Substitutions in an antibody Fv directed at an ABM domain protein

The starting design is an antibody Fv, a heavy and a light variable domain, modelled against an ABM domain-containing protein from Methanosarcinaceae. All structures and outcomes here are computed predictions, and none has been verified by measurement.

Target: MTIRVVAKNQVKPEKVQEFMGLCKNLVEETLKEEGCIEYGVYQELENPEALTMLEEWKDESSLDEHLKSNHFREIFPLLSECLEKETEISICRKKL

Starting design: VH: QVQLVQSGAEVKKPGASVKVSCKASGYLILYYAIHWVRQAPGQGLEYMGWIVLKDGATNYAQKFQGRVTMTRDTSISTVYMEVRRLRSDDTAVYYCATGLEPIHVWGQGTLVTVSS VL: DIVMTQSPSSLSASVGDRVTITCRASQNVIDFLHWYQHEPGKAPKLLIYAASTLQGGVTSRFSGSGSGTDFTLTISTLQPEDFATYYCLQDWDDPYTFGGGTKVDIK

Backbone model:
Amino acid sequence: MTIRVVAKNQVKPEKVQEFMGLCKNLVEETLKEEGCIEYGVYQELENPEALTMLEEWKDESSLDEHLKSNHFREIFPLLSECLEKETEISICRKKL
Amino acid sequence: QVQLVQSGAEVKKPGASVKVSCKASGYLILYYAIHWVRQAPGQGLEYMGWIVLKDGATNYAQKFQGRVTMTRDTSISTVYMEVRRLRSDDTAVYYCATGLEPIHVWGQGTLVTVSS
Amino acid sequence: DIVMTQSPSSLSASVGDRVTITCRASQNVIDFLHWYQHEPGKAPKLLIYAASTLQGGVTSRFSGSGSGTDFTLTISTLQPEDFATYYCLQDWDDPYTFGGGTKVDIK
């Protein structure tokens, strides 16, 4: 049973390029994790400042290891400084 | 790393109410549902419902609708479960529980005794 | 509500026996069926989730099978520490519902 994480970010207009650069590094390191099934950044077509992380994890333990990882702990605070408001997070299990 | 710690045992009279607390810790715990389950003496596990810390959304099993209220205080990562109009058959150990796949982290349990 | 019918309600077995417990759902729950062990005075413990996946740290003497409406928990070689009551739980639909339990007494 996999876990889907949807993290919606509203990024400050002047910080979009910085945010994307940090995300590139985070995605590269995260995809190396054994329990990571999917990890990517998606930009809304009509709202370039709206950037969403779509993640899929093998299990709850895999997500926990990600949250403890050096790349997450080092990069996440820098991403947070780029935001207009707190990230909206949905954690879902796959039903169908 | 997710942990649940419950308030202590309670002794109540019929007709009173009881409010049991469950303090939750964990990195993303605000987005978890916290479930309540009870076991009366000599009985099986009975599911009561859930509450989400982040937004206070709740769901109650039909048997408890109208008598049970779940609330939360996000500033201290705590949920509360209140049972009103207590009867002797509400005597039970009450557990809070959580987990993403499925419930697997449990509080230590809170014994509520309802006696005259 | 989805009714979970668990059988037997109790059984007695000797150390070393193979024990089989069944759970039937009143509706298709796919694999949203989980097994718990409960000892008096302790919180329930997850053994098997998603019908057949062994929880981390749980002995491989426990196994689960089934899908849809019919599910089975098996203890391959009963040990003294397996004396407990076992419950199935469905979390396909609200409200979640437990089976009535199976008490395993060691003879």

Numbering runs sequentially along each chain. Binder residues are marked heavy or light, and the rest belong to the target.

The Fv sits across a surface of helices and strands. In CDR-H1, heavy Tyr27, Leu28 and Tyr31 cover a hydrophobic patch made of the target's Leu67, Phe72, Ile89 and Ile91, while heavy Tyr32 hydrogen-bonds to Glu60. In CDR-H3, heavy Leu100 lies against Ile3, Glu60 and Ile91, and heavy Glu101 against Met1 and Ile3. Light Phe32, Asp91 and Trp92 hold the target's C-terminal stretch, including a salt bridge from light Asp91 to Arg93.

Each candidate is built on, and compared with, the best design so far, which I call the template.

Candidate 1. With heavy Tyr32→Arg, the binder's hold on the target is predicted to loosen. This CDR-H1 tyrosine hydrogen-bonds to Glu60 on a target helix, and arginine replaces that with salt bridges to Glu60 and Asp64. That looks attractive, but charged groups are costly to strip of water, and a flexible side chain may fill the space less well than a ring.

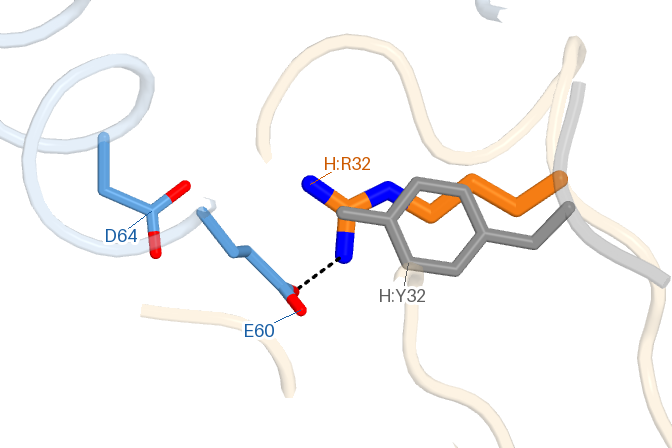
Heavy Tyr32→Arg beside Glu60 and Asp64, with the old side chain gray, the new one orange and target residues blue. Here and below, any dashes link polar atoms that lie close in one sampled model; some don't hold up in repeat predictions, and the text doesn't count them.

Candidate 2. Heavy Leu100→Phe is predicted to be highly detrimental to binding. Leucine fits among Ile3, Glu60 and Ile91, and its backbone hydrogen-bonds to Glu60. With phenylalanine, the model cannot place the Fv reliably. Both residues are hydrophobic, so the likely problem is shape: a broad, rigid ring may not fit here.

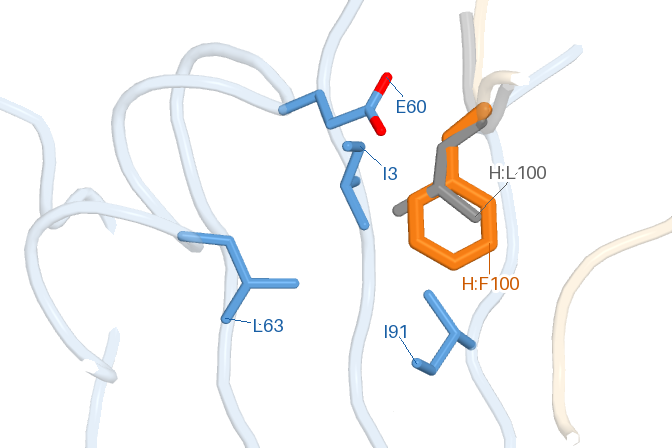
Heavy Leu100→Phe with the target's Ile3, Glu60, Leu63 and Ile91.

Candidate 3. The expected effect of heavy Tyr31→Glu on binding is strongly negative. The tyrosine rests against Ile89 on a target strand, whereas the glutamate version has no dependable binding mode. Presumably a carboxylate is a poor replacement for an aromatic ring over a nonpolar surface.

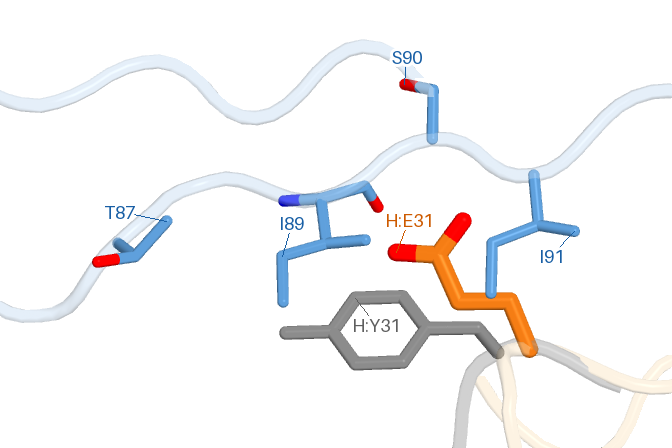
Heavy Tyr31→Glu with the target's Thr87, Ile89, Ser90 and Ile91.

Candidate 4. For heavy Leu28→Asn, the predicted change in binding is a large decrease. This leucine spans the target's helical Leu67 and strand residue Ile91. Asparagine is similar in size, yet the modelled complex becomes uncertain. That points to polarity, since those target side chains offer an amide no hydrogen-bonding partner.

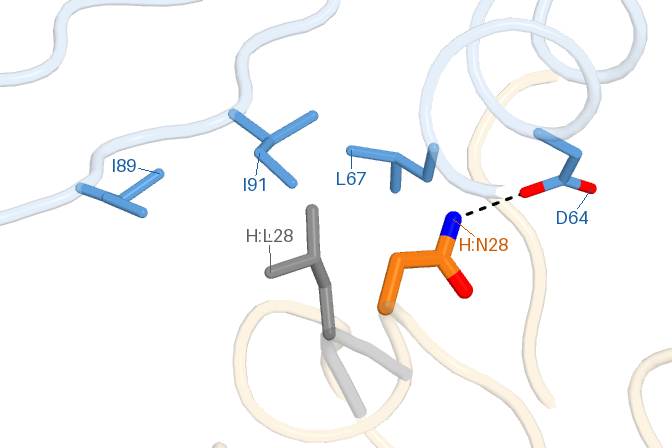
Heavy Leu28→Asn with the target's Asp64, Leu67, Ile89 and Ile91.

Candidate 5. On heavy Tyr32→Lys, the computed verdict for binding is unfavorable. The hydrogen bond to Glu60 becomes a salt bridge, and another bridge appears between heavy Lys54 and the target's Glu86. Arginine and lysine both pair with the acidic helix and both fall short, which suggests that charge pairing does not make up for losing the tyrosine.

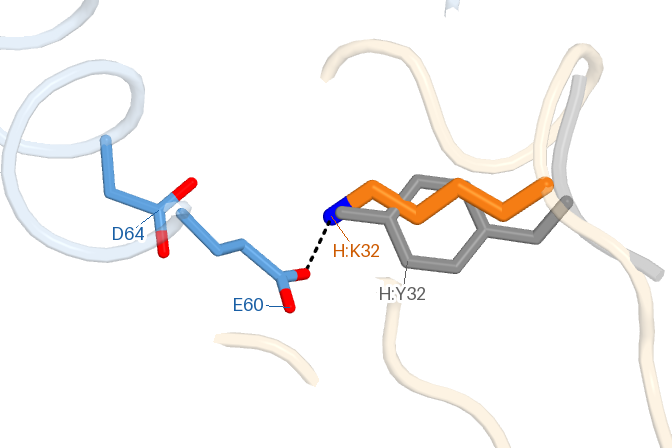
Heavy Tyr32→Lys near the target's Glu60 and Asp64.

Candidate 6. Heavy Pro102→Ala is predicted to benefit binding, and it becomes the template. Neither residue makes lasting contact with the target, so the effect is probably indirect. Next door, heavy Glu101 gains a hydrogen bond to the backbone of Glu60, although this brings the two negative charges close together. The bridge from heavy Lys54 to Glu86 also appears. Proline restricts the backbone, and removing it may let CDR-H3 settle more comfortably.

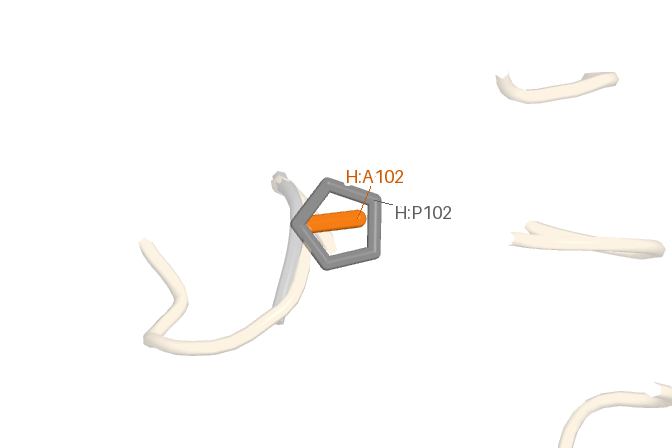
Heavy Pro102→Ala, with no target residue near enough to be drawn.

Candidate 7. With heavy Leu28→Tyr, the hold on the target is expected to stay about the same, so the template keeps leucine. Tyrosine retains the contacts with Leu67 and Ile91 and also reaches Leu63 and Ile89. The position evidently has room for a ring, but touching more of the patch brings no clear advantage.

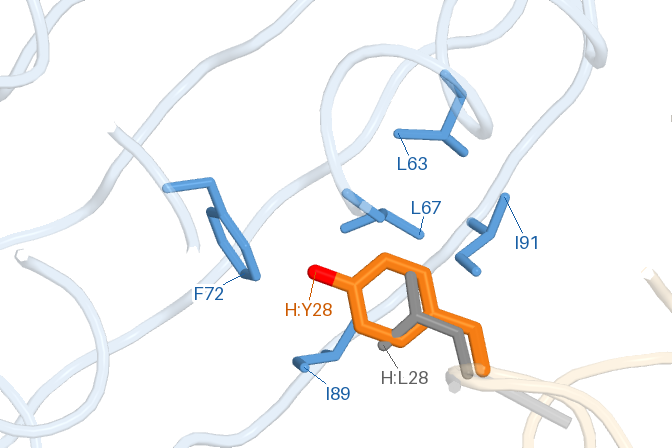
Heavy Leu28→Tyr with the target's Leu63, Leu67, Phe72, Ile89 and Ile91.

Candidate 8. Light Ile30→Val is predicted to be neutral for binding and is not adopted here. This CDR-L1 isoleucine only grazes Leu96, the target's last residue, and the shorter valine loses that touch. Such a marginal contact seems to contribute little.

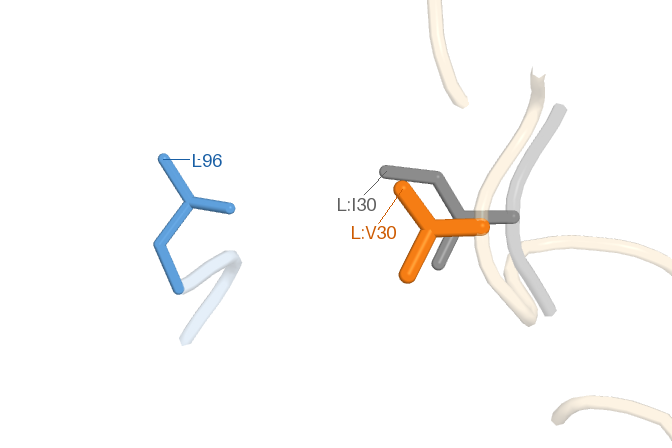
Light Ile30→Val near the target's Leu96.

Candidate 9. The modelled effect of heavy Leu100→Lys on binding is severely negative. Leucine's contacts with Ile3, Glu60 and Ile91 give way to a complex with no trustworthy arrangement. Glu60 might seem to invite a positive charge, but the lysine would also have to sit beside the isoleucines, where it would probably be poorly solvated.

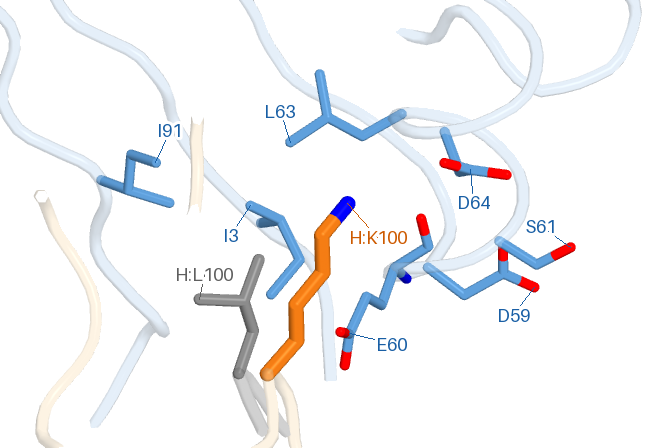
Heavy Leu100→Lys, overlaid on the earlier design's pose, with the target's Ile3, Asp59, Glu60, Ser61, Leu63, Asp64 and Ile91.

Candidate 10. For heavy Tyr27→Arg, Leu28→Val and Leu100→Ile together, the predicted change in binding is a decrease. Valine and isoleucine keep the contacts of the leucines they replace. In the template, heavy Tyr27 lies against Leu67, Phe72 and Phe76. Arginine still touches Leu67 and hydrogen-bonds to its backbone, but it loses both phenylalanines and approaches the target's like-charged Arg73. That makes it the natural suspect, although none of these substitutions is tested alone.

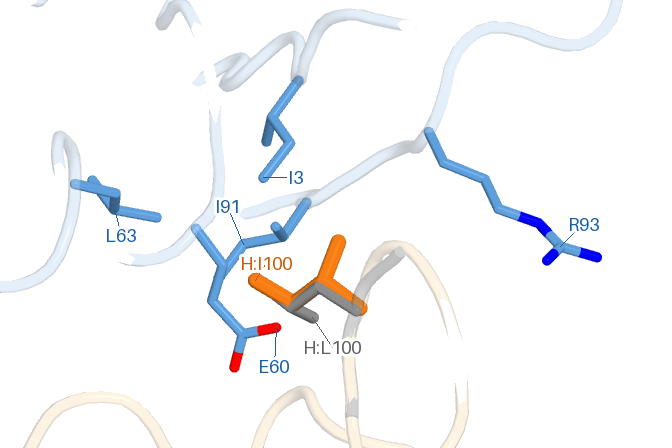
Heavy Leu100→Ile with the target's Ile3, Glu60, Leu63, Ile91 and Arg93.

Candidate 11. On heavy Glu101→Asn, the computed verdict for binding is favorable, and the template now carries it along with heavy Ala102. Glutamate hydrogen-bonds to the backbone of Glu60 while sitting close to that residue's negative charge. Asparagine keeps the bond, adds one to the backbone of Met1, and stays against Met1, Ile3 and Asp59. The backbone hydrogen bond to Arg93 also survives. The gain plausibly comes from removing repulsion while offering an amide that can both donate and accept hydrogen bonds. It comes despite the loss of the bridge from heavy Lys54 to Glu86.

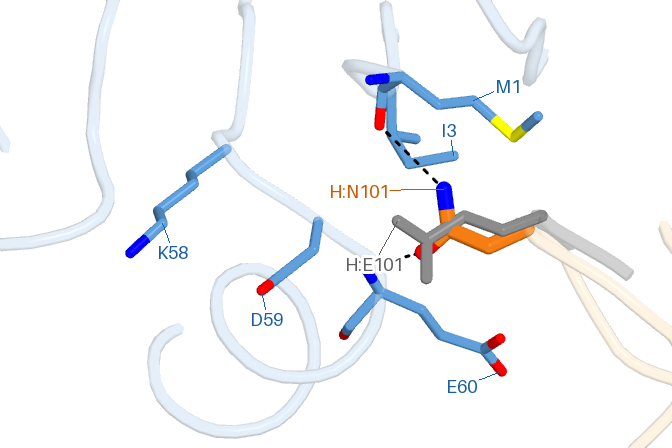
Heavy Glu101→Asn with the target's Met1, Ile3, Lys58, Asp59 and Glu60.

Candidate 12. Light Trp92→Glu is predicted to make little difference to binding, so tryptophan stays. Both residues hydrogen-bond to Lys95 through the CDR-L3 backbone, and glutamate trades the ring's contact with that lysine for a salt bridge. Elsewhere, the bridge from heavy Lys54 to Glu86 returns, and heavy Asn101 loses its backbone bond to Arg93. These changes may roughly cancel.

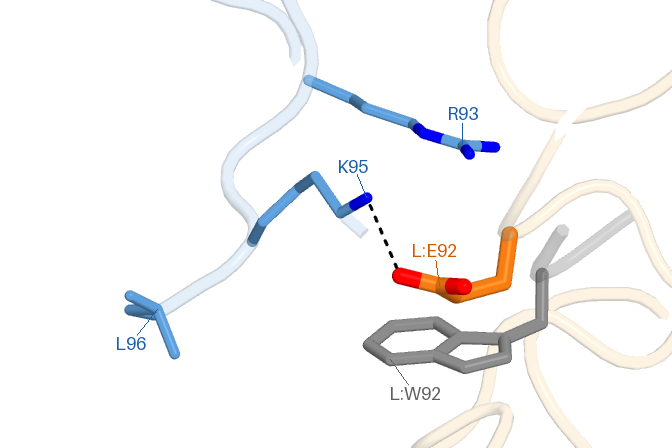
Light Trp92→Glu with the target's Arg93, Lys95 and Leu96.

Candidate 13. With heavy Leu100→Ser, the binder's hold is predicted to loosen drastically, and the model again finds no convincing placement. Serine is small and polar, so it probably leaves empty the space that leucine fills between Ile3 and Ile91. Together with the phenylalanine and lysine results, this suggests that the site selects for both shape and nonpolar character.

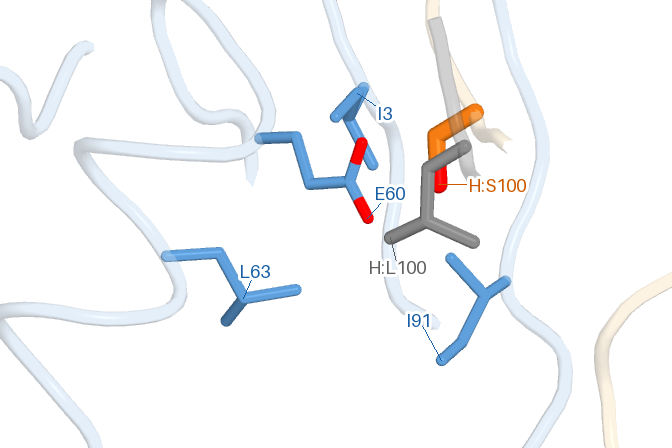
Heavy Leu100→Ser with the target's Ile3, Glu60, Leu63 and Ile91.

Candidate 14. Applied together, heavy Tyr27→Phe, heavy Ala57→Lys and light Ile30→Val are predicted to help binding, and all three enter the template. Phenylalanine keeps the tyrosine's contacts with Leu67, Phe72 and Phe76, so the hydroxyl looks dispensable. Heavy position 57, in CDR-H2, has no persistent target contact as either residue. Light Val30 gives up the faint touch on Leu96, a change that is neutral alone in candidate 8. The contacts do not explain the gain, and no single substitution can take the credit.

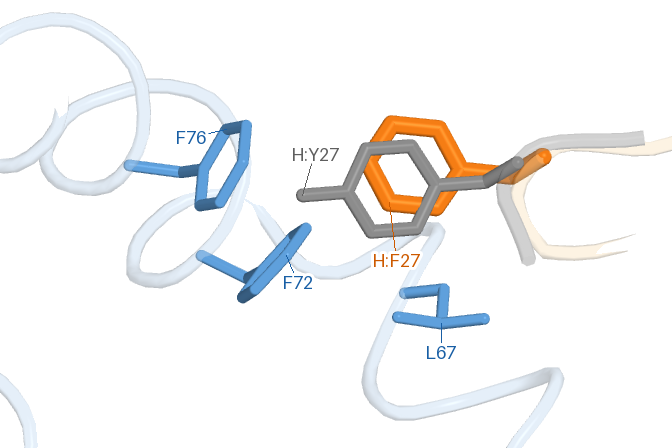
Heavy Tyr27→Phe with the target's Leu67, Phe72 and Phe76.

Candidate 15. The expected effect of heavy Asn101→Glu on binding is negative, so asparagine stays. Restoring glutamate removes the hydrogen bond to the backbone of Met1 and puts a negative charge back beside Glu60. This mirrors candidate 11 in a different background and supports the same reading.

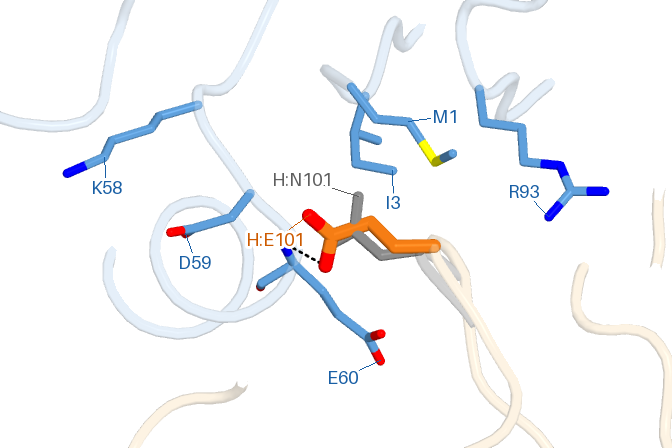
Heavy Asn101→Glu with the target's Met1, Ile3, Lys58, Asp59, Glu60 and Arg93.

The best design overall is candidate 14, which carries heavy Tyr27→Phe, Ala57→Lys, Glu101→Asn and Pro102→Ala, plus light Ile30→Val. It is predicted to bind far better than the starting design, and its interface is modelled with confidence.

Final design: VH: QVQLVQSGAEVKKPGASVKVSCKASGFLILYYAIHWVRQAPGQGLEYMGWIVLKDGKTNYAQKFQGRVTMTRDTSISTVYMEVRRLRSDDTAVYYCATGLNAIHVWGQGTLVTVSS VL: DIVMTQSPSSLSASVGDRVTITCRASQNVVDFLHWYQHEPGKAPKLLIYAASTLQGGVTSRFSGSGSGTDFTLTISTLQPEDFATYYCLQDWDDPYTFGGGTKVDIK

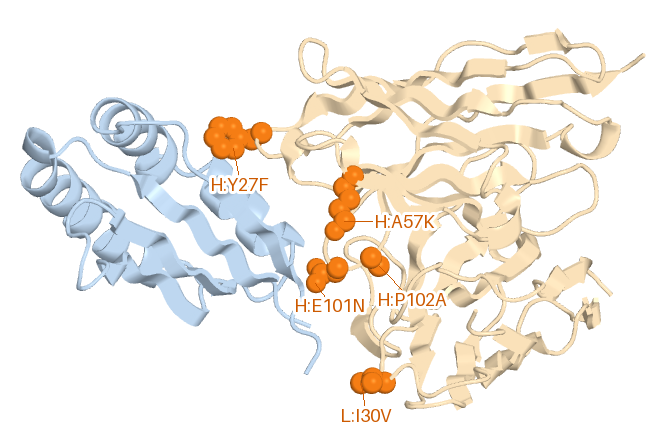
The whole final complex, with the target pale blue, the binder pale orange and side chains that differ from the start as orange spheres.

For this target, the predictions favor nonpolar cover over the hydrophobic patch. That means an aromatic ring at heavy 27 against Leu67, Phe72 and Phe76, leucine or tyrosine at heavy 28 against Leu67 and Ile91, and tyrosine at heavy 31 over Ile89. Heavy 100 looks especially demanding and favors leucine between Ile3 and Ile91. Isoleucine keeps the same contacts there, but appears only in a combination that fares worse.

Around Glu60, the predictions favor a neutral amide at heavy 101, alanine over proline at heavy 102, and tyrosine over a positive charge at heavy 32. Heavy His104 also hydrogen-bonds to Glu60 in the final model. On the light chain, Phe32 and Asp91 hold Arg93 and its surroundings, though neither is varied, while position 92 accepts tryptophan or glutamate beside Lys95.

The changes to avoid, on these predictions, are small polar or charged side chains on the hydrophobic patch, a ring at heavy 100, and an acid at heavy 101. An added salt bridge is not enough to justify a substitution, since new bridges appear here in better, worse and unchanged candidates alike.